The binder covers a surface of a bacterial DUF4365 domain-containing protein where helices, loops and a little strand come together, mixing hydrophobic and charged side chains. It is a nanobody, with residues numbered sequentially along each chain rather than by an antibody scheme. All structures and outcomes here are computed, with nothing measured in a lab.

Target: MGTLNEGSLHAALKEHYAQPGDDFEVPLDGFVIDIMRDRSGPAELLIEIQTSSFASMGSKLDRVLESHRVLLVHPIAVITVLERDGKRRKSPKRGSLLSIFDELVSMPTLLDHPNLTLDVVLVNATKRQEHDAKVRRGRGGWRTVDRRLDDIVETRRFGGVDDLASLLPAKLPAQFTTKDLADAMACRRDVAQQIAYCFRAAAIFDQIDRTRAGIIYRRTD

Starting nanobody, the first working design: QVQLVESGGGVVQPGRSLRLSCAASGFTSSFGIMGWYRQAPGKQRELVASILIGSGRTNYADSVKGRFTISRDNSKNTMYLQMNSLKPEDTAVYYCARERGYGVPLDEGNFYWGQGTQVTVSS

Predicted structure:
């Protein structure tokens, strides 16, 4: 169920989420909604497949969440294959569930909205790339022209900020720095900084002090 | 276009109460953070209380827990800070602040700020 301008990953996820009786590409308030389920009924659900940055969705979400329940679907590639001139190689870049914080930093209170649910879909994907002389700086002259869904590895659903908080390990000290958080979650410190930022915004963490070792956090729950 | 206007500041004796109001206009977001910050002379601005627009979830600085209550009236697009059991240490300029519900996060540069209202607690 794709359009001429729709990417393959977006189309595949739209088909994966589709159910009999769904409406597709529905105009609503100046936007186009990927899937509308149970239109005008008590179980109405809008499903949005967002394969790109959350930063671009703010005005759309702000308008539709006022009156509609939305399931936002976002894929994160665990394994990426690069395809150039018919040749395939694995990218060294690996995503994980924690990669969702790359997007949440632009909307850290997103999951606080009672009408929003987020599916993070861990996938294996292929980026098809073509040489483009206009993409010389910093990219070696290659441009991604499409992404394909190779496999769905796992889907994780978040229905509120408490579901995000469930990502925190039980071992976390009562007071902690981002270094402590990185160690507890087995991630890089820059990822832990994103997490701490988002959780502070969502009132999952308090900032209680600032020392030479950095900001000291505490869980609010 | 975006405006935040505080009111309700004044001079009060220790142990008394004040209620601050923040009238917000020009906002369309259905989620995000609003809050009260304060700045005493010679000190950095500090968070007093915050409220999430979506759920109404609140957070408080330790120094005001149990004494201050933040609330919001969605019908009037107005946020309040009820300040009970005021102490001389609460003397500051109080600012209403609103973070956008999307975009760049908690940095004070990402907030819209009111002009501030003075609260003075002295005997």
């Amino acid at each position: 169920m794709g359009t001429l301008n729709e990417g393959s990953l977006h189309a595949a996820l739209k088909e994966h989420y589709a159910q009999p009786g769904d409406d597709f590409e529905v105009p609503l308030d100046g936007f186009v909604i990927d899937i509308m389920r149970d239109r005008s009924g008590p179980a109405e659900l809008l499903i949005e497949i967002q394969t790109s940055s959350f930063a671009s969705m703010g005005s759309k979400l702000d308008r539709v969440l006022e009156s509609h329940r939305v399931l936002l679907v976002h894929p994160i590639a665990v394994i990426t294959v690069l395809e150039r001139d018919g040749k395939r190689r694995k990218s060294p870049k690996r995503g994980s569930l924690l990669s969702i914080f790359d997007e949440l930093v632009s909307m850290p209170t997103l999951l606080d909205h009672p009408n929003l649910t987020l599916d993070v879909v861990l996938v294996n994907a292929t980026k098809r790339q073509e040489h483009d002389a206009k993409v010389r700086r910093g990219r070696g002259g290659w441009r991604t022209v499409d992404r394909r869904l190779d496999d769905i590895v796992e889907t994780r659903r978040f229905g509120g900020v408490d579901d995000l908080a469930s990502l925190l390990p039980a071992k976390l000290p009562a007071q902690f720095t981002t270094k402590d958080l990185a160690d507890a979650m087995a991630c890089r410190r820059d990822v832990a900084q994103q997490i701490a930022y988002c959780f502070r915004a969502a009132a999952i963490f308090d900032q209680i002090d600032r020392t030479r070792a950095g900001i000291i956090y505490r869980r609010t729950d | 276009q975006v405006q935040l206007v505080e009111s309700g500041g004044g001079v009060v004796q220790p142990g008394r109460s004040l209620r601050l109001s923040c009238a917000a206009s020009g906002f369309t977001s259905s989620f995000g953070i609003m809050g009260w910050y304060r700045q005493a002379p010679g000190k950095q601005r500090e968070l007093v209380a915050s409220i999430l627009i979506g759920s109404g979830r609140t957070n408080y600085a330790d120094s005001v827990k149990g004494r201050f209550t933040i609330s919001r009236d969605n019908s009037k697009n107005t946020m309040y800070l009820q300040m009970n059991s005021l102490k001389p240490e609460d003397t500051a300029v109080y600012y209403c602040a609103r973070e956008r519900g999307y975009g760049v996060p908690l940095d004070e540069g990402n907030f819209y700020w009111g002009q501030g209202t003075q609260v003075t607690v002295s005997s």

## Mutant 1

What happens with Leu52His and Arg57Ala, both in CDR2?

Result: The mutant comes out far behind in the prediction. Leu52 had rested against target Asp112 and Ala202, while Arg57 formed a salt bridge with target Asp162. Removing both a hydrophobic contact and a charge pair may be the cause, but the mutant cannot be placed reliably, so its contacts are unknown.

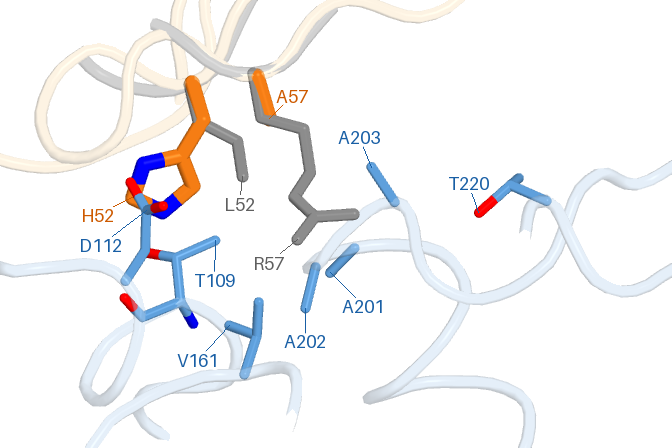
Leu52His and Arg57Ala overlaid on the earlier pose near target Asp112, Ala202 and Ala203, with old side chains gray, new ones orange and target residues blue. The close-ups each come from a single predicted structure, whose polar contacts are dashed; some don't hold up in repeat predictions, and the text doesn't count them.

## Mutant 2

How do Tyr102Phe and Leu106Pro in CDR3 fare?

Result: This pair is expected to give a stronger binder and enters the working design. Tyr102 touched target Gly58 and Met107. Phe102 also reaches target Leu61, Leu65, Leu110 and His113, and its backbone hydrogen-bonds to target Asp62. Pro106 lies against target Pro108, giving up leucine's contacts with target Tyr197 and Ala201. Without its hydroxyl, the ring at 102 plausibly suits this largely hydrophobic pocket better, though either mutation could supply the gain.

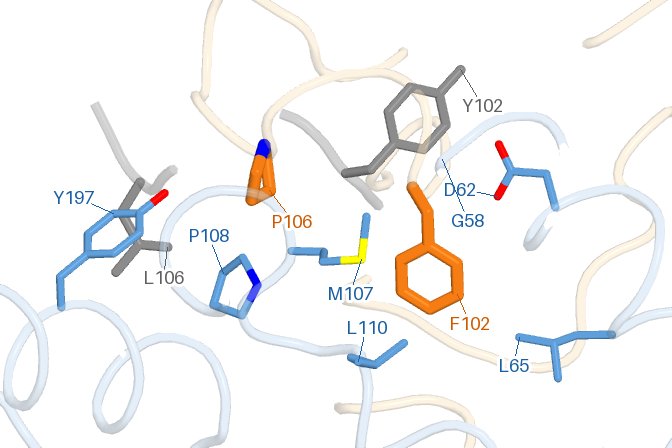
Tyr102Phe and Leu106Pro with target Gly58, Leu65, Met107, Pro108 and Leu110.

## Mutant 3

What follows from Gly101Leu and Phe102Tyr in CDR3?

Result: A much weaker binder is expected. Tyr102 leaves the hydrophobic pocket and meets only target Gly58 and Ser59, while Leu101, like glycine, merely grazes the target. This fits a penalty for burying a hydroxyl, but the leucine may share the blame.

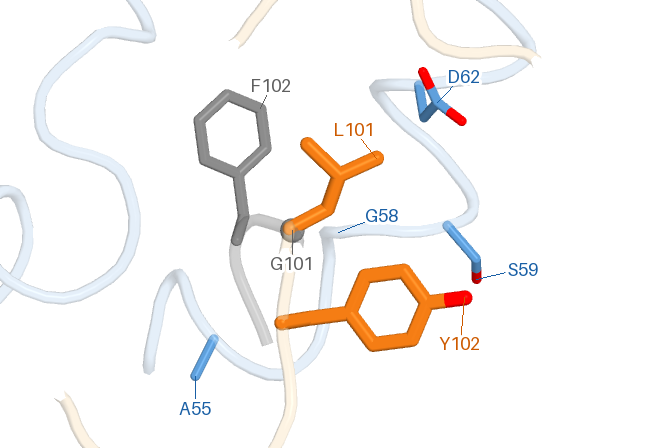
Gly101Leu and Phe102Tyr near target Gly58, Ser59 and Asp62, with the old binder overlaid on the new pose.

## Mutant 4

What about Gly32Asn in CDR1 with Leu52Tyr in CDR2?

Result: In the prediction, this mutant comes out behind. Gly32 had little contact, whereas Asn32 hydrogen-bonds to the backbone of target Thr109. Tyr52 loses leucine's contact with that threonine and bonds to the backbone of target Ala201. The binder shifts, and its Phe31, Ile33 and Arg57 lose some packing, which may outweigh the new bonds.

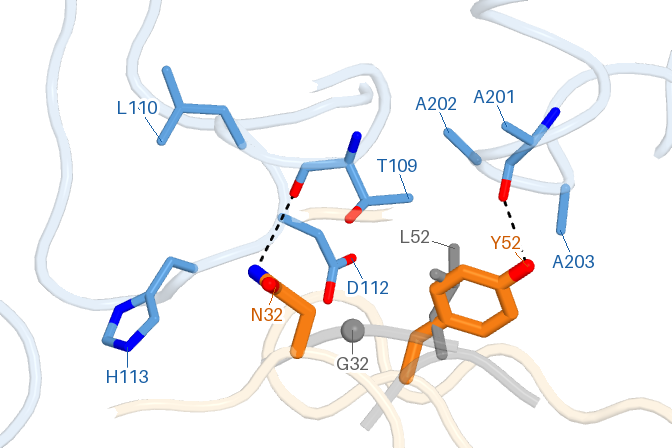
Gly32Asn and Leu52Tyr with target Thr109, Asp112 and Ala201.

## Mutant 5

Where do Phe31Tyr in CDR1 and Gly101His in CDR3 leave the design?

Result: They put it far behind in the prediction. Tyr31 keeps phenylalanine's contact with target His113 and adds target Thr109 and Leu110, while His101 only brushes the surface. These contacts do not explain the drop.

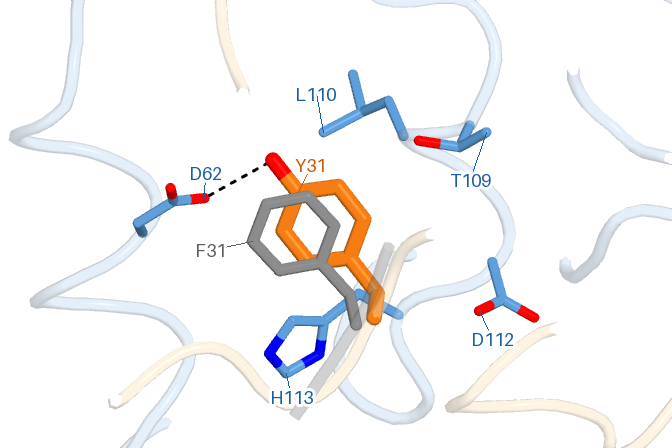
Phe31Tyr with target Thr109, Leu110 and His113.

## Mutant 6

What does Thr28Ser in CDR1 do?

Result: It comes out ahead in the prediction and joins the working design. Thr28 hydrogen-bonded to target Glu66, whereas Ser28, smaller by a methyl group, has no lasting contact in this model. Binder Leu52 also parts from target Thr109. Nothing in these contacts accounts for the gain.

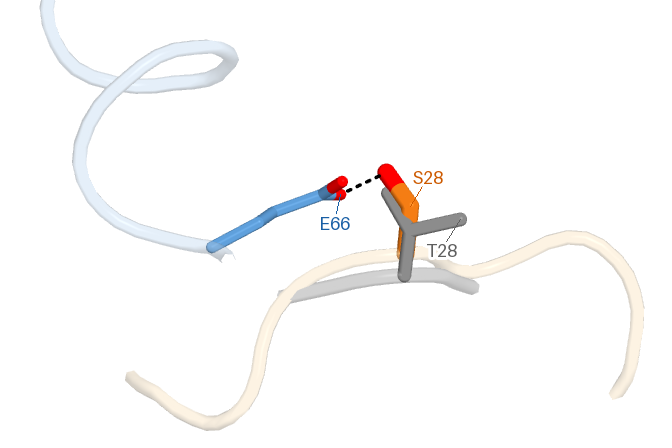
Thr28Ser beside target Glu66.

## Mutant 7

How does Phe31Tyr fare alongside Ile53Leu in CDR2?

Result: The mutant is expected to be a weaker binder. Tyr31 stays against target His113 and adds a hydrogen bond to target Asp62, while either side chain at 53 hardly reaches target Asp112. The contacts leave the loss unexplained.

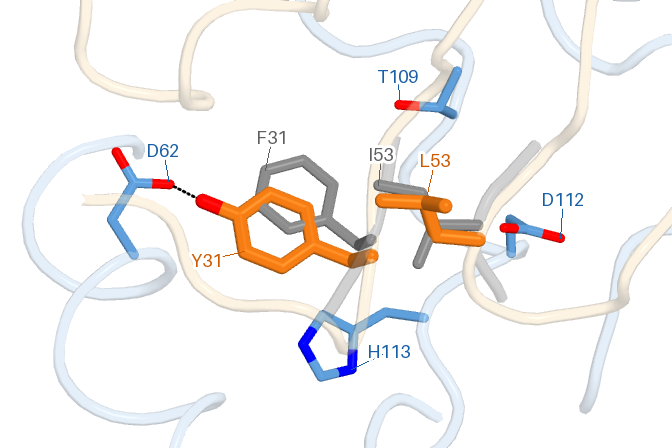
Phe31Tyr and Ile53Leu with target Asp62, Asp112 and His113.

## Mutant 8

What does Gly32Asn do alone?

Result: The prediction puts it far behind. Where glycine only skimmed target Asp112, Asn32 hydrogen-bonds to target Thr109. However, binder Glu99 loses its own bond to that threonine, and binder Phe31 and Ile33 come away from target His113 and Ala201, respectively. As in mutant 4, a side chain here seems to disturb its neighbors.

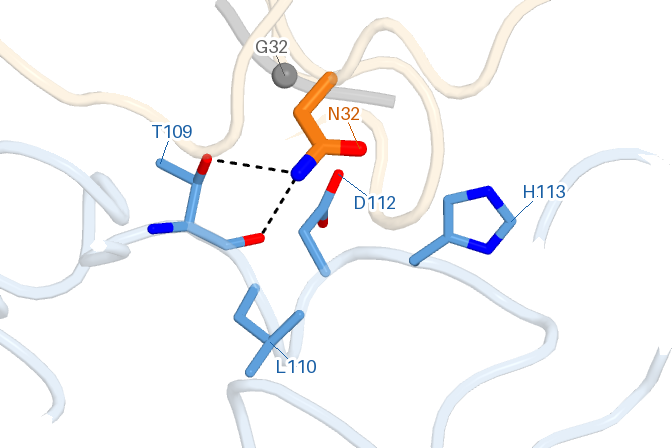
Gly32Asn with target Thr109, Asp112 and His113.

## Mutant 9

What if Phe31Tyr is paired with Pro106Leu in CDR3?

Result: Weaker binding is expected. Tyr31 again bonds to target Asp62, and Leu106 touches target Pro108 as proline did. Elsewhere, binder Asp107 loses its hydrogen bond to target Tyr197, and binder Ile33 and Glu99 lose some packing. Proline's rigidity may help hold CDR3 in shape, although this pair does not isolate it.

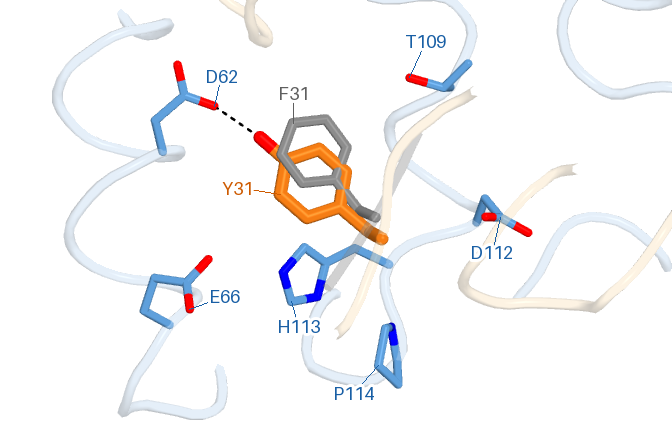
Phe31Tyr with target Asp62 and His113.

## Mutant 10

How does Leu52Met in CDR2 compare?

Result: It comes out behind in the prediction. Both side chains meet target Asp112 and Ala202, but methionine trades target Ala203 for Thr109. Compact, branched leucine may fit this alanine-rich patch better than a longer, flexible chain.

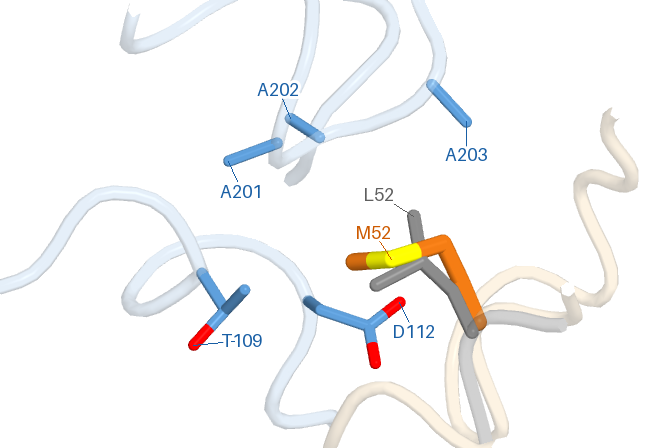
Leu52Met with target Thr109, Asp112, Ala202 and Ala203.

## Mutant 11

What is the effect of Gly101Tyr in CDR3?

Result: This is expected to be a far weaker binder. Tyrosine, like glycine, scarcely meets target Asp62. Meanwhile, binder Glu99 loses its packing against target Thr109, and binder Asp107 its bond to target Tyr197. The loop probably needs glycine's small size or backbone freedom, which would also fit mutants 3 and 5.

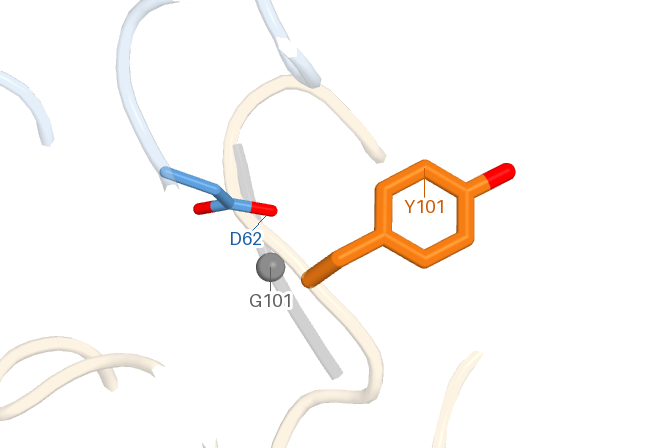
Gly101Tyr beside target Asp62.

## Mutant 12

What comes of Ser29Ile, Ile33Arg, Ser55Phe and Gly101Ala, spread over all three CDRs?

Result: Together they come out far behind in the prediction, and the pose shifts. Ile33 had lain against target Thr109 and Ala201. Arg33 instead bonds to the backbone of target Arg200, bringing like charges close. Phe55 packs against target Asp112 and Pro114 but lacks serine's side-chain bond to that aspartate. Binder positions 29 and 101 still make little or no contact. Repulsion, the missing hydroxyl and the lost glycine could each contribute.

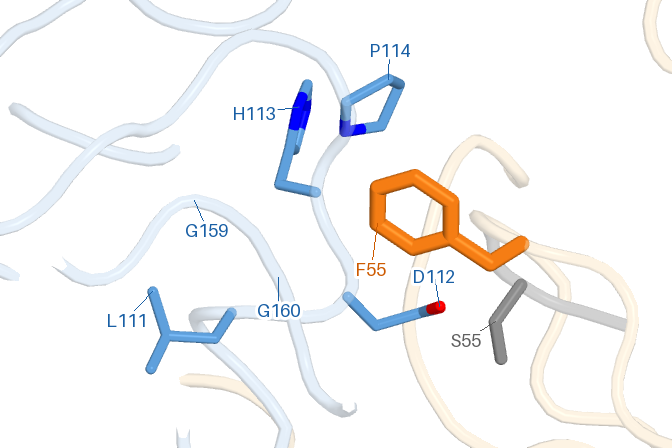
Ser55Phe with target Asp112 and Pro114.

## Mutant 13

What does Glu99Asn in CDR3 do?

Result: It comes out about level in the prediction and is not kept. Asn99 gives up glutamate's hydrogen bond and packing with target Thr109, and binder Ile33 and Phe102 lose some packing. New contacts may compensate, as binder Ser30 bonds to target Glu66 and binder Phe31 reaches target Pro114.

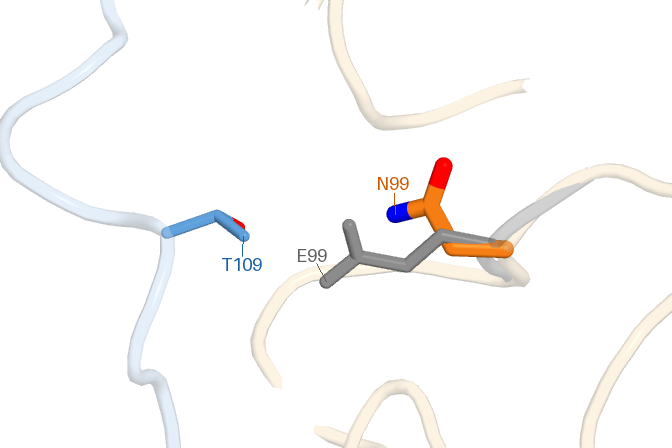
Glu99Asn beside target Thr109.

## Mutant 14

What happens when Phe31Tyr and Ile53Leu come with Asn59Gln in CDR2 and Arg100Lys in CDR3?

Result: A stronger binder is expected, and all four mutations are kept. Asn59 simply touched target Ala203, while the longer Gln59 also hydrogen-bonds to target Asp206 and the backbone of target Phe205. Tyr31 adds a bond to target Asp62 and packing against target Asp112, to which the Leu53 backbone now bonds. Neither Arg100 nor Lys100 holds a stable contact. Since the first two mutations fell behind as mutant 7, the difference lies with Gln59, Lys100 or both, and the contacts point to Gln59.

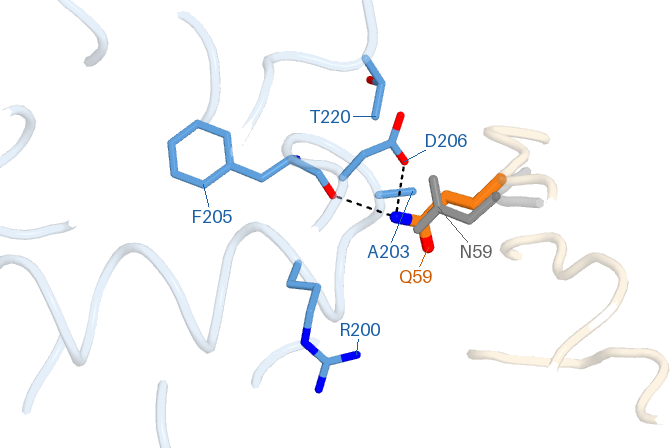
Asn59Gln with target Ala203, Phe205 and Asp206.

## The design and its target

Mutant 14 is the best overall and comes out far ahead of the start in the prediction. It carries Thr28Ser, Phe31Tyr, Ile53Leu, Asn59Gln, Arg100Lys, Tyr102Phe and Leu106Pro.

Final sequence: QVQLVESGGGVVQPGRSLRLSCAASGFSSSYGIMGWYRQAPGKQRELVASILLGSGRTQYADSVKGRFTISRDNSKNTMYLQMNSLKPEDTAVYYCAREKGFGVPPDEGNFYWGQGTQVTVSS

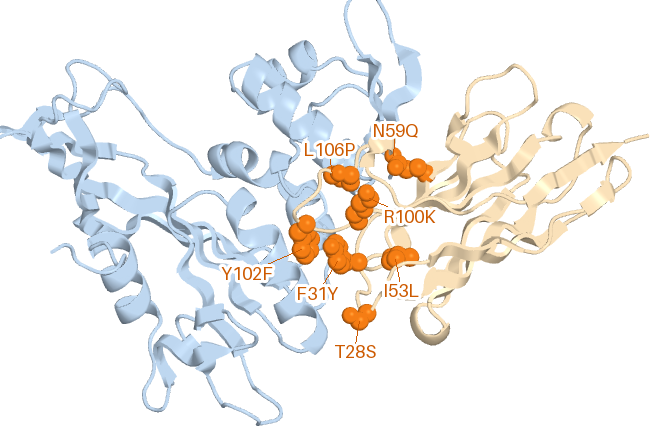
The final complex, with the target pale blue, the binder pale orange and side chains that differ from the start as orange spheres.

The predictions favor a binder with hydrophobic side chains that fit closely: Phe102 among target Leu61, Leu65, Met107 and Leu110, Leu52 against target Ala202 and Ala203, Ile33 against target Thr109 and Ala201, and Pro106 against target Pro108. Around these, the favored design meets the target's acidic residues with hydrogen-bond donors or positive charge. Ser55 and the nearby CDR2 backbone hold target Asp112, Tyr31 bonds to target Asp62, Gln59 reaches target Asp206, and Arg57 pairs with target Asp162. Several of these choices were tested only in combination.

The predictions also favor keeping glycine at binder positions 32 and 101 and avoiding a longer side chain at 52. Less certainly, they disfavor tyrosine at 102 and positive charge near target Arg200. An added hydrogen bond appears to be a poor trade when it disrupts the packing beside it.